# Mutating a nanobody against a bacterial cupin

The target is a bacterial cupin: MPKPLVNLNDVVFTDIEENGYYTSKRAQFSAAIGAKKLGYNLTELPPGKAQCPFHNHRAEEEMFLILEGEGELRYGDQRYKIRPHDVIACPTGDRSTAHQIINTGSTTMRYLSLSTLAEIEVCEYPDSDKIGVHADAPSPGVHKMFRAASTVDYYDGESTEPPLPRD

The starting nanobody, numbered sequentially along its chain: QVQLVESGGGLVQAGGSLRLSCAASGYDVGDYDSGWYRQAPGKERELVAGIIAFSTTTYYADSVKGRFTISRDNAKNTVYLQMNSLKPEDTAVYYCAARPFQRKRAPYWGQGTQVTVSS

Computed backbone of the complex, before any changes:
């Protein structure tokens, strides 16, 4: 059985993103210490950056714990100042639960990012009108990103005739 | 289910080149964040290069910028690391990793391939 603990000062940042405004690094340690139904990481966020776009989850509930630094939380139509030891609940829902953490301070922000783990997920991105769909099983799974307006008629491309009988 | 298999490692002289391959099965490489990592003896595993799901965006560790190129071939379901101008300090076990985009799941790791750069 894995050791069920790690000190956040000892975690290894393996997930690094340097994509302009979306710049962060994350230490994805939860599975290594035995987590099963929860995923969590330590996120470091440079001044002026965000880890991800404004988004909501239909299946995976999220929680954030601010450890260091100050910034801003976008949540639904509201903006909140955030500071160390703030705990943020991001339940499942529509755009009224969409959220984004932004480092508006002058020093590195650190926070614990946590979610439940679902086999199927729909993420929505209200700023850009996108929908992400994720289903892990059966392999190879489904992981696709769509513009929300790219819908099709249910019967588009479907047969309009019964299958032919066997010869 | 998900499997990642690295290949292309070996012994090469300083200044030389190698191309590492990460053949993926059980998922489509274009739908996952993919990365190359390395671990030298006595050191922690470090990011070398990454390519973002649903995007052509790439990023590199400072120590390899301008020398290494990550790429993805969706038709072959394979991620590559082209390593040019190799230096002895690039000696390490190189691992590929993949994870579903922007979810807090553990990454999938390959078994690693050794790269040794002699002077």
């Amino acid at each position: 059985m894995p050791k069920p603990l790690v000190n956040l000062n000892d975690v290894v940042f393996t997930d690094i993103e340097e994509n302009g405004y979306y710049t962060s690094k994350r230490a994805q340690f939860s599975a290594a210490i035995g987590a099963k139904k929860l995923g969590y990481n330590l996120t470091e966020l440079p001044p002026g950056k965000a880890q991800c776009p404004f988004h909501n989850h239909r299946a995976e509930e999220e929680m954030f714990l601010i450890l260091e630094g100050e910034g801003e939380l976008r949540y639904g139509d509201q903006r909140y100042k955030i500071r160390p030891h703030d705990v943020i609940a991001c339940p499942t829902g529509d755009r009224s639960t969409a959220h984004q953490i932004i480092n508006t301070g002058s020093t590195t922000m650190r926070y614990l990012s946590l979610s439940t783990l679902a086999e199927i997920e729909v993420c929505e991105y209200p700023d850009s009108d996108k929908i992400g769909v994720h289903a892990d099983a059966p392999s190879p799974g489904v992981h696709k990103m769509f513009r929300a307006a790219s819908t099709v008629d249910y019967y588009d491309g479907e047969s309009t005739e019964p299958p032919l009988p066997r010869d | 289910q998900v499997q990642l298999v690295e290949s292309g490692g070996g012994l090469v002289q300083a200044g030389g080149s190698l191309r590492l391959s990460c053949a993926a099965s059980g998922y489509d490489v274009g739908d996952y964040d993919s990365g190359w990592y390395r671990q030298a003896p006595g050191k922690e595993r470090e990011l070398v290069a990454g390519i973002i799901a649903f995007s052509t965006t790439t990023y590199y560790a400072d120590s390899v910028k301008g020398r290494f190129t990550i790429s993805r071939d969706n038709a072959k379901n394979t991620v590559y690391l082209q390593m040019n101008s190799l230096k002895p300090e690039d000696t390490a076990v190189y691992y590929c990793a993949a994870r579903p985009f922007q979810r807090k799941r553990a990454p999938y790791w390959g078994q690693g391939t050794q790269v040794t750069v002699s002077s």

All structures and binding outcomes here are computed predictions, not measurements.

## Y27R + R105D

Would you expect Y27R + R105D to help this binder engage the target? No, it is predicted to hinder engagement severely.

Binder Y27 only grazes target P140, but binder R105 rests on target L117, hydrogen-bonds to the A118 backbone and forms a salt bridge with D136. The mutant cannot be placed reliably, so repulsion between the new aspartate and target D136 is only an inference. The starting design remains the template, the best design so far, on which each mutant is built.

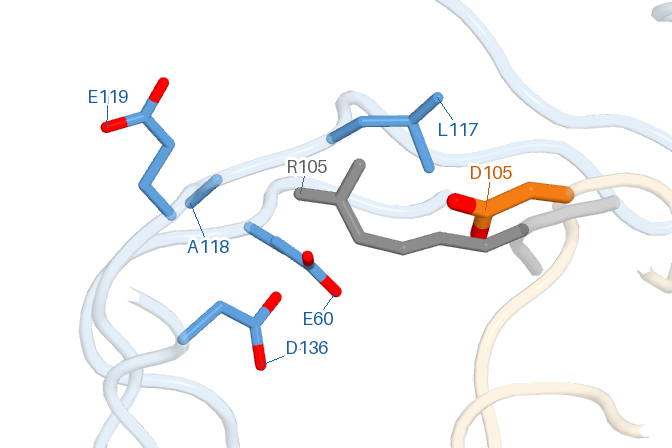
R105D near target L117, A118 and D136, with the old side chain gray, the new one orange and target residues blue. Only one of the repeated predictions is pictured each time, with dashes for its possible hydrogen bonds; some don't hold up in repeat predictions, and the text doesn't count them.

## G26W + D31R

Is G26W + D31R predicted to improve on the template? No, it is a step backward.

Binder position 26 keeps its backbone hydrogen bond to target S139. Arginine at 31 reaches the backbone of target P140 and G141 but gives up the salt bridge with K144, and contacts with target E17, E18 and N19 disappear elsewhere. The new bonds apparently do not repay these losses, and neither mutation is kept.

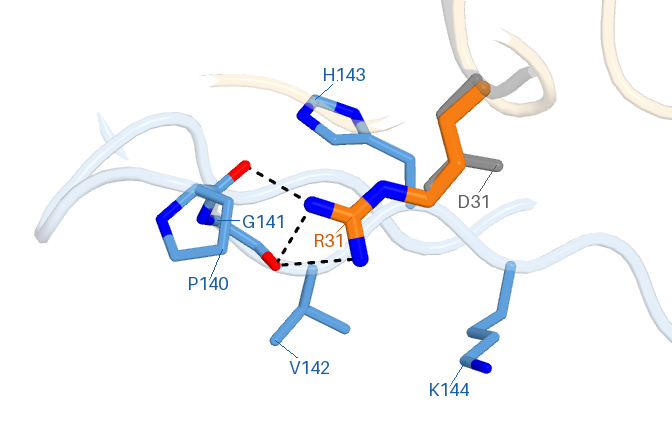
D31R beside target P140, G141, H143 and K144.

## Y59A + P100I

Does Y59A + P100I hurt binding? No, predicted binding is essentially unchanged.

Alanine at binder position 59 still touches target I16 but no longer reaches E17. Isoleucine at 100 settles against target H143, which proline only brushed. A loss and a gain may cancel, and the template stays as it is.

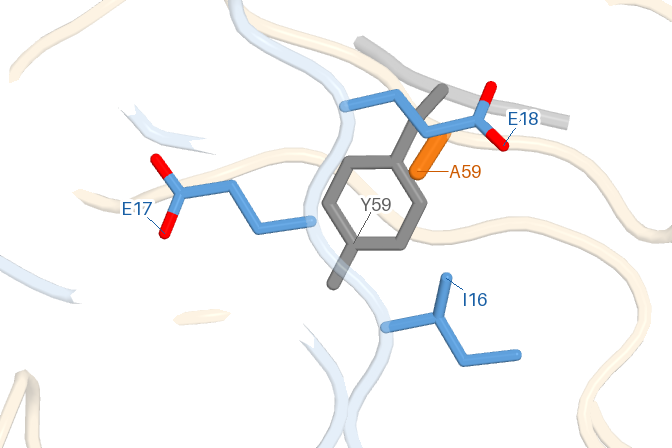
Y59A beside target I16, E17 and E18.

## T57N + P107A

If T57N + P107A were the only difference from the template, would binding remain the same? No, it is predicted to increase.

Binder position 57 lies against target N19 before and after, and position 107 makes no lasting target contact either way. Binder Y59 shifts from target E17 to E18, but the contacts do not clearly explain the gain. Both mutations enter the template.

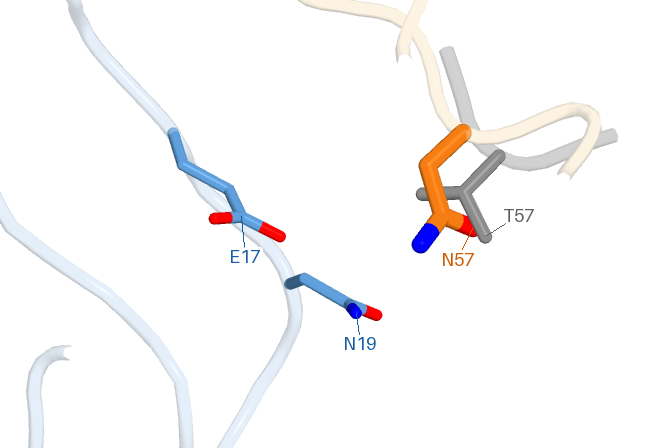
T57N beside target E17 and N19.

## R99N + K104E

Could R99N + K104E weaken the interaction? Yes, it is expected to weaken it greatly.

Binder K104 nestles against target G39 and S113 to S115, pairing its charge with E62. Glutamate finds hydrogen bonds there but brings a negative charge next to target E62. Meanwhile, asparagine at binder position 99 cannot keep arginine's salt bridge with target D15. Hydrogen bonds seem a poor substitute for matched charges, and the pair is discarded.

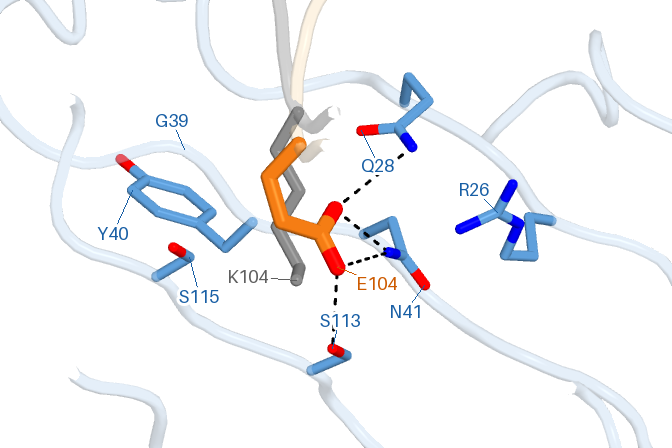
K104E among target Q28, G39, N41, S113 and S115.

## D31T + Y59R

Can you tell whether D31T + Y59R improves affinity? It does not: modelled affinity drops.

Threonine at binder position 31 stays against target H143 but lacks the charge to pair with K144. Arginine at 59 keeps target I16 and loses E18, forming no salt bridge despite the acids nearby. Either loss could matter, and the template is unchanged.

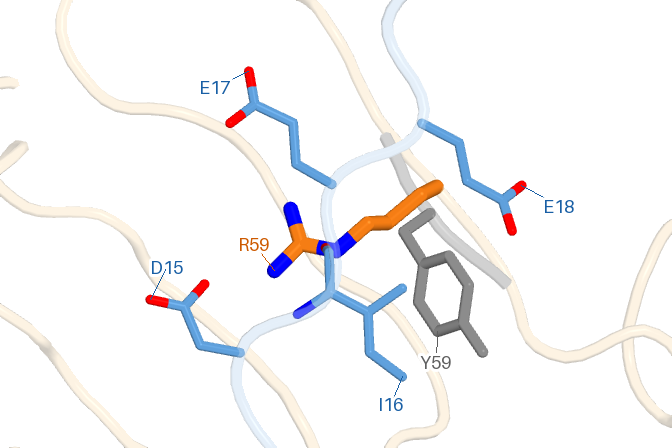
Y59R beside target I16, E17 and E18.

## R103S + K104S

Would you expect R103S + K104S to help engagement? No, the prediction is that it hinders it.

Binder R103 pairs with target E60 and D136, bonds to the A118 backbone and leans on H134; serine does none of this. Serine at 104 touches target G39 and hydrogen-bonds to S115, but the E62 salt bridge is gone. Short, neutral side chains probably leave this acidic patch underused, and the template keeps both basic residues.

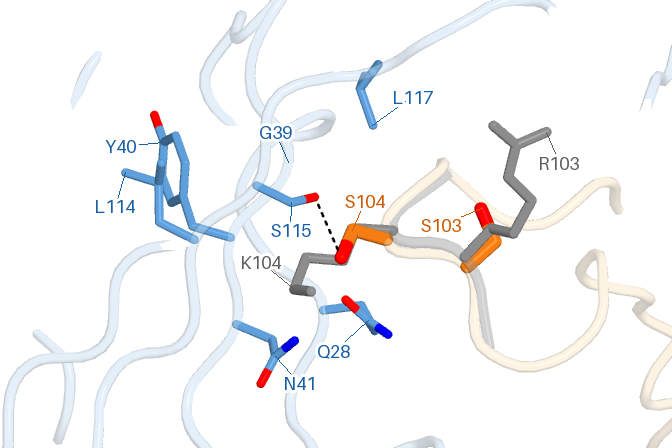
R103S + K104S near target Q28, G39 and S115.

## Y59F + R103L

Is Y59F + R103L predicted to be an improvement? No, it falls behind the template, which stays.

Phenylalanine at binder position 59 preserves tyrosine's contacts with target I16 and E18. Leucine at 103 still meets target H134 but cannot make arginine's salt bridges or hydrogen bond, and binder R105 slips off target L117. The lost polar contacts are the likelier cause, although neither mutation is tested alone.

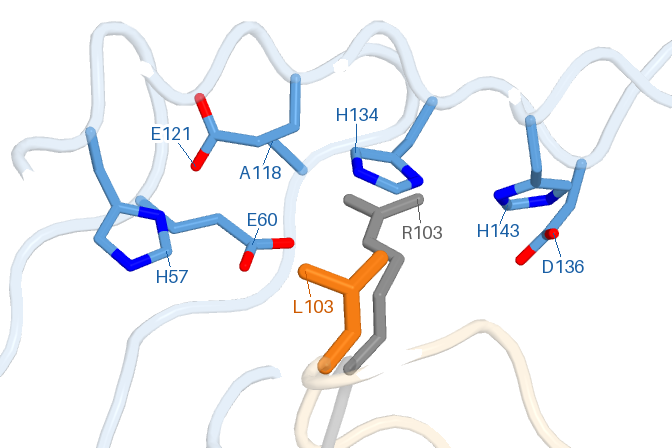
R103L among target E60, A118, H134 and D136.

## N57K + K104W

Does N57K + K104W hurt binding? Yes, predicted binding suffers badly.

Lysine at binder position 57 scarcely reaches target N19, where asparagine rested. Tryptophan at 104 fits against target N41, S113 and S115, but offers E62 only a hydrogen bond in place of a salt bridge. Binder Q102 also loses its bond to target Q51. Bulk seems unable to replace charge, and both mutations are dropped.

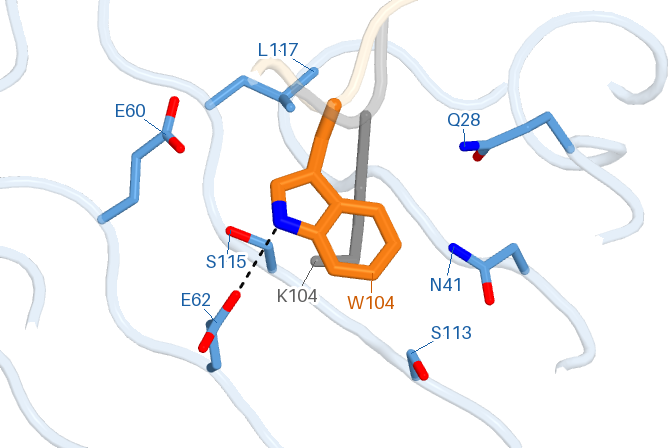
K104W among target N41, E62, S113 and S115.

## R99E + Q102G

With R99E + Q102G as the only change, would binding stay the same? No, it is predicted to decrease sharply.

Binder R99 pairs with target D15. Glutamate finds target R26 instead, but sits close to the negative D15, which probably repels it. Glycine at binder position 102 removes the hydrogen bond to target Q51. The template stands.

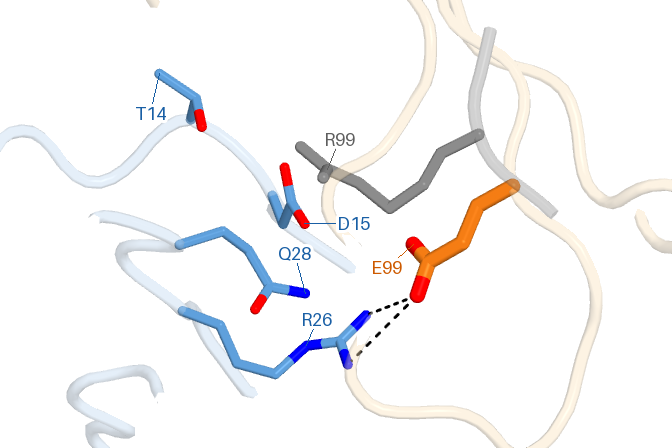
R99E near target D15, R26 and Q28.

## F101H + Q102R

Could F101H + Q102R weaken the interaction? Unlikely; it is predicted to strengthen it.

Histidine at binder position 101 gives up phenylalanine's contact with target M145 and only skims E17. Arginine at 102 trades a hydrogen bond to target Q51 for packing against it and adds a salt bridge with E17. That charge pair plausibly outweighs the nearness of the target's positive R26. Both mutations are carried forward.

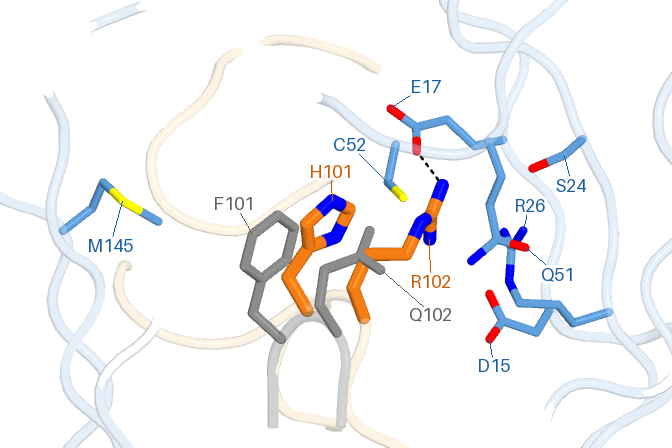
F101H + Q102R near target E17, R26, Q51 and M145.

## I52N + P100L

Would you say that I52N + P100L improves affinity? Yes, computed affinity improves.

Binder position 52 still lies against target E17, and 100 against target H143, while binder Y32 and F54 actually lose contacts. Polar asparagine may suit a glutamate neighbour, and leucine may cover the histidine ring better than proline, but the contacts alone do not settle it. Both join the template.

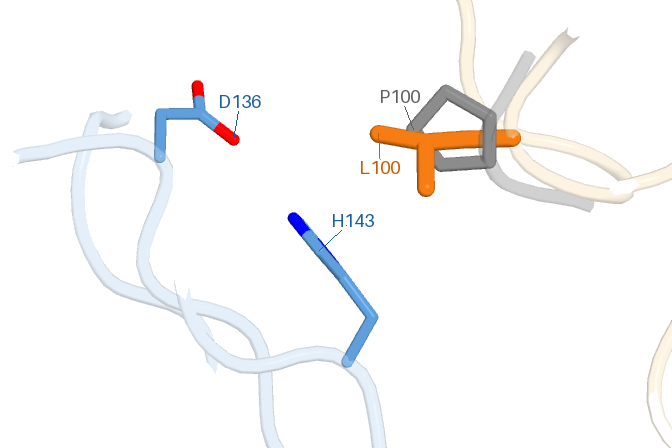
P100L beside target D136 and H143.

## N57V + R99I

Would you expect N57V + R99I to help the binder engage? No, modelled engagement is much poorer.

In the current template, binder N57 hydrogen-bonds to the backbone of target E18; valine cannot, though it still touches N19. Isoleucine at 99 loses arginine's hold on target D15 and Q28 entirely. Both sites seem to prefer polar side chains, and neither mutation is retained.

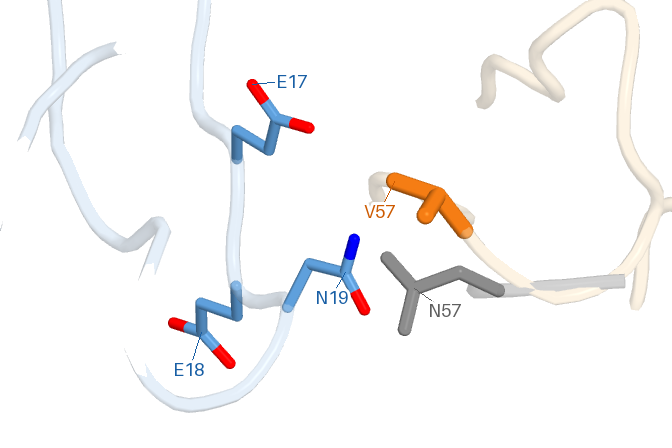
N57V beside target E17, E18 and N19.

## R99I + R105K

Is R99I + R105K predicted to improve on the template? No, it is a large step backward.

Isoleucine again loses target D15. Lysine at binder position 105 keeps its charge, yet holds none of arginine's contacts with target E60, L117, A118 and D136. The binder shifts, and its Y37 leaves target T14. Arginine's broad, branched tip may matter beyond its charge, but R99I could account for much of the damage. The template is unchanged.

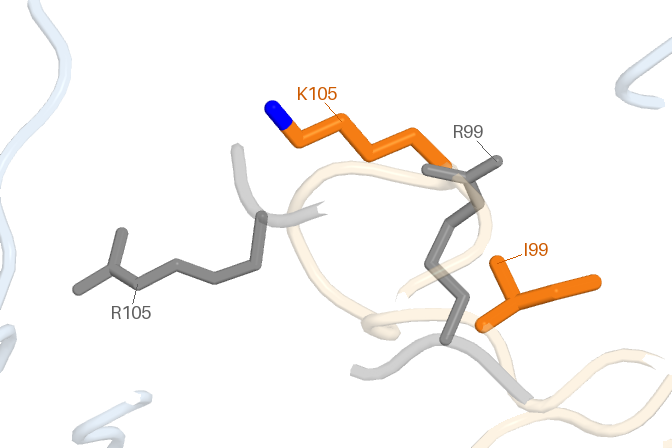
R99I + R105K, with the old binder laid onto the new pose and no target residue near enough to draw.

## L100N + R102Y

Does L100N + R102Y hurt binding? Yes, it is predicted to, and the pair is set aside.

Asparagine at binder position 100 hardly reaches target H143, where leucine sat. In this template, binder R102 pairs with both target D15 and E17; tyrosine lies against target H134 and M145 instead. The new aromatic packing apparently cannot make up for what is lost.

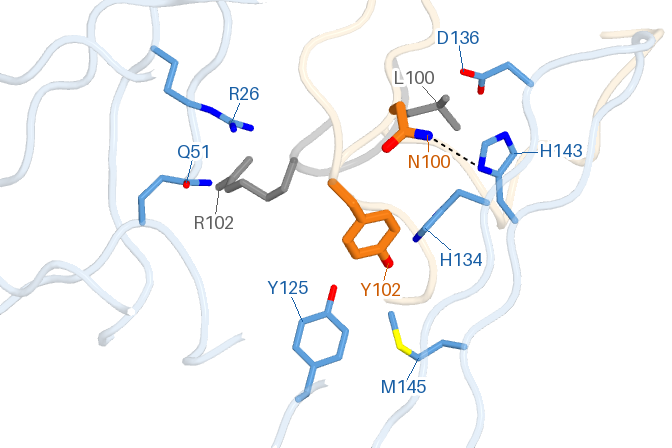
L100N + R102Y near target H134, D136, H143 and M145.

## L100A + H101F

If only L100A + H101F changed, would binding remain the same? No, it is expected to decrease.

Alanine at binder position 100 is left at the edge of target H143. Restoring phenylalanine at 101 does not restore its contact with target M145, and binder R102 loses its packing against target R26 and Q51. Looser packing along the loop may be responsible, and L100 and H101 stay in the template.

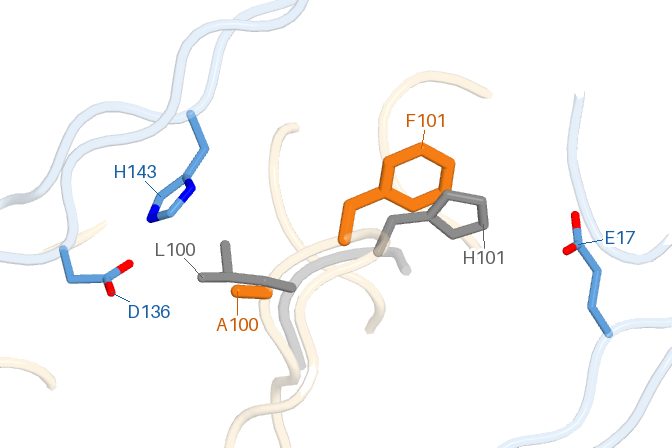
L100A + H101F near target E17, D136 and H143.

## R99E + R102G

Could R99E + R102G weaken the interaction? Yes, the predicted interaction is far weaker.

Glutamate at binder position 99 faces target D15 with a like charge, while glycine at 102 abandons the salt bridges to target D15 and E17. Stripping both arginines from this acidic strand probably turns attraction into repulsion. Neither mutation is kept.

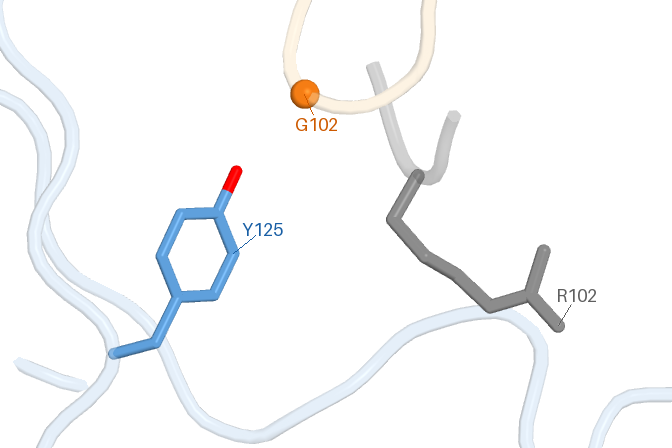
R102G near target Y125, with the old binder laid onto the new pose.

## What this target wants from a binder

The best design carries I52N + T57N + P100L + F101H + Q102R + P107A. It is predicted to bind far better than the start, with a confidently modelled interface.

Its sequence is: QVQLVESGGGLVQAGGSLRLSCAASGYDVGDYDSGWYRQAPGKERELVAGINAFSTNTYYADSVKGRFTISRDNAKNTVYLQMNSLKPEDTAVYYCAARLHRRKRAAYWGQGTQVTVSS

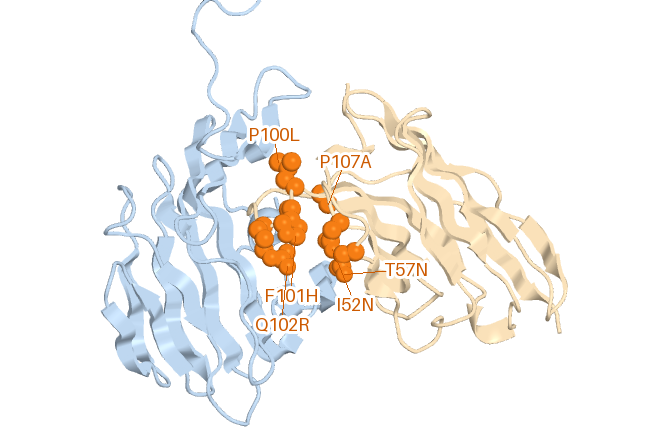
The final complex, with the target pale blue, the binder pale orange and side chains that differ from the start as orange spheres.

Above all, the predictions favor long, positive side chains in CDR3, each matched to a target acid. Binder R99 pairs with target D15, R102 with target D15 and E17, R103 with target E60, K104 with target E62, and R105 with target E60 and D136.

Around these, they favor a sizeable aliphatic residue at binder position 100 against target H143, asparagines at 52 and 57 along target E17 to N19, and an acid at 31 facing target K144. Binder Y37, L47 and Y59 provide packing along the target strand from T14 to E18, though position 59 appears to tolerate a smaller residue.

Because the mutations come in pairs, these individual preferences remain inferences. Taken together, the predictions argue against acidic or neutral replacements for the basic CDR3 residues, against shrinking binder L100, and against assuming that lysine can stand in for arginine. Nor do they favor positive charge everywhere: every mutant that adds it to CDR1 or CDR2 fares worse.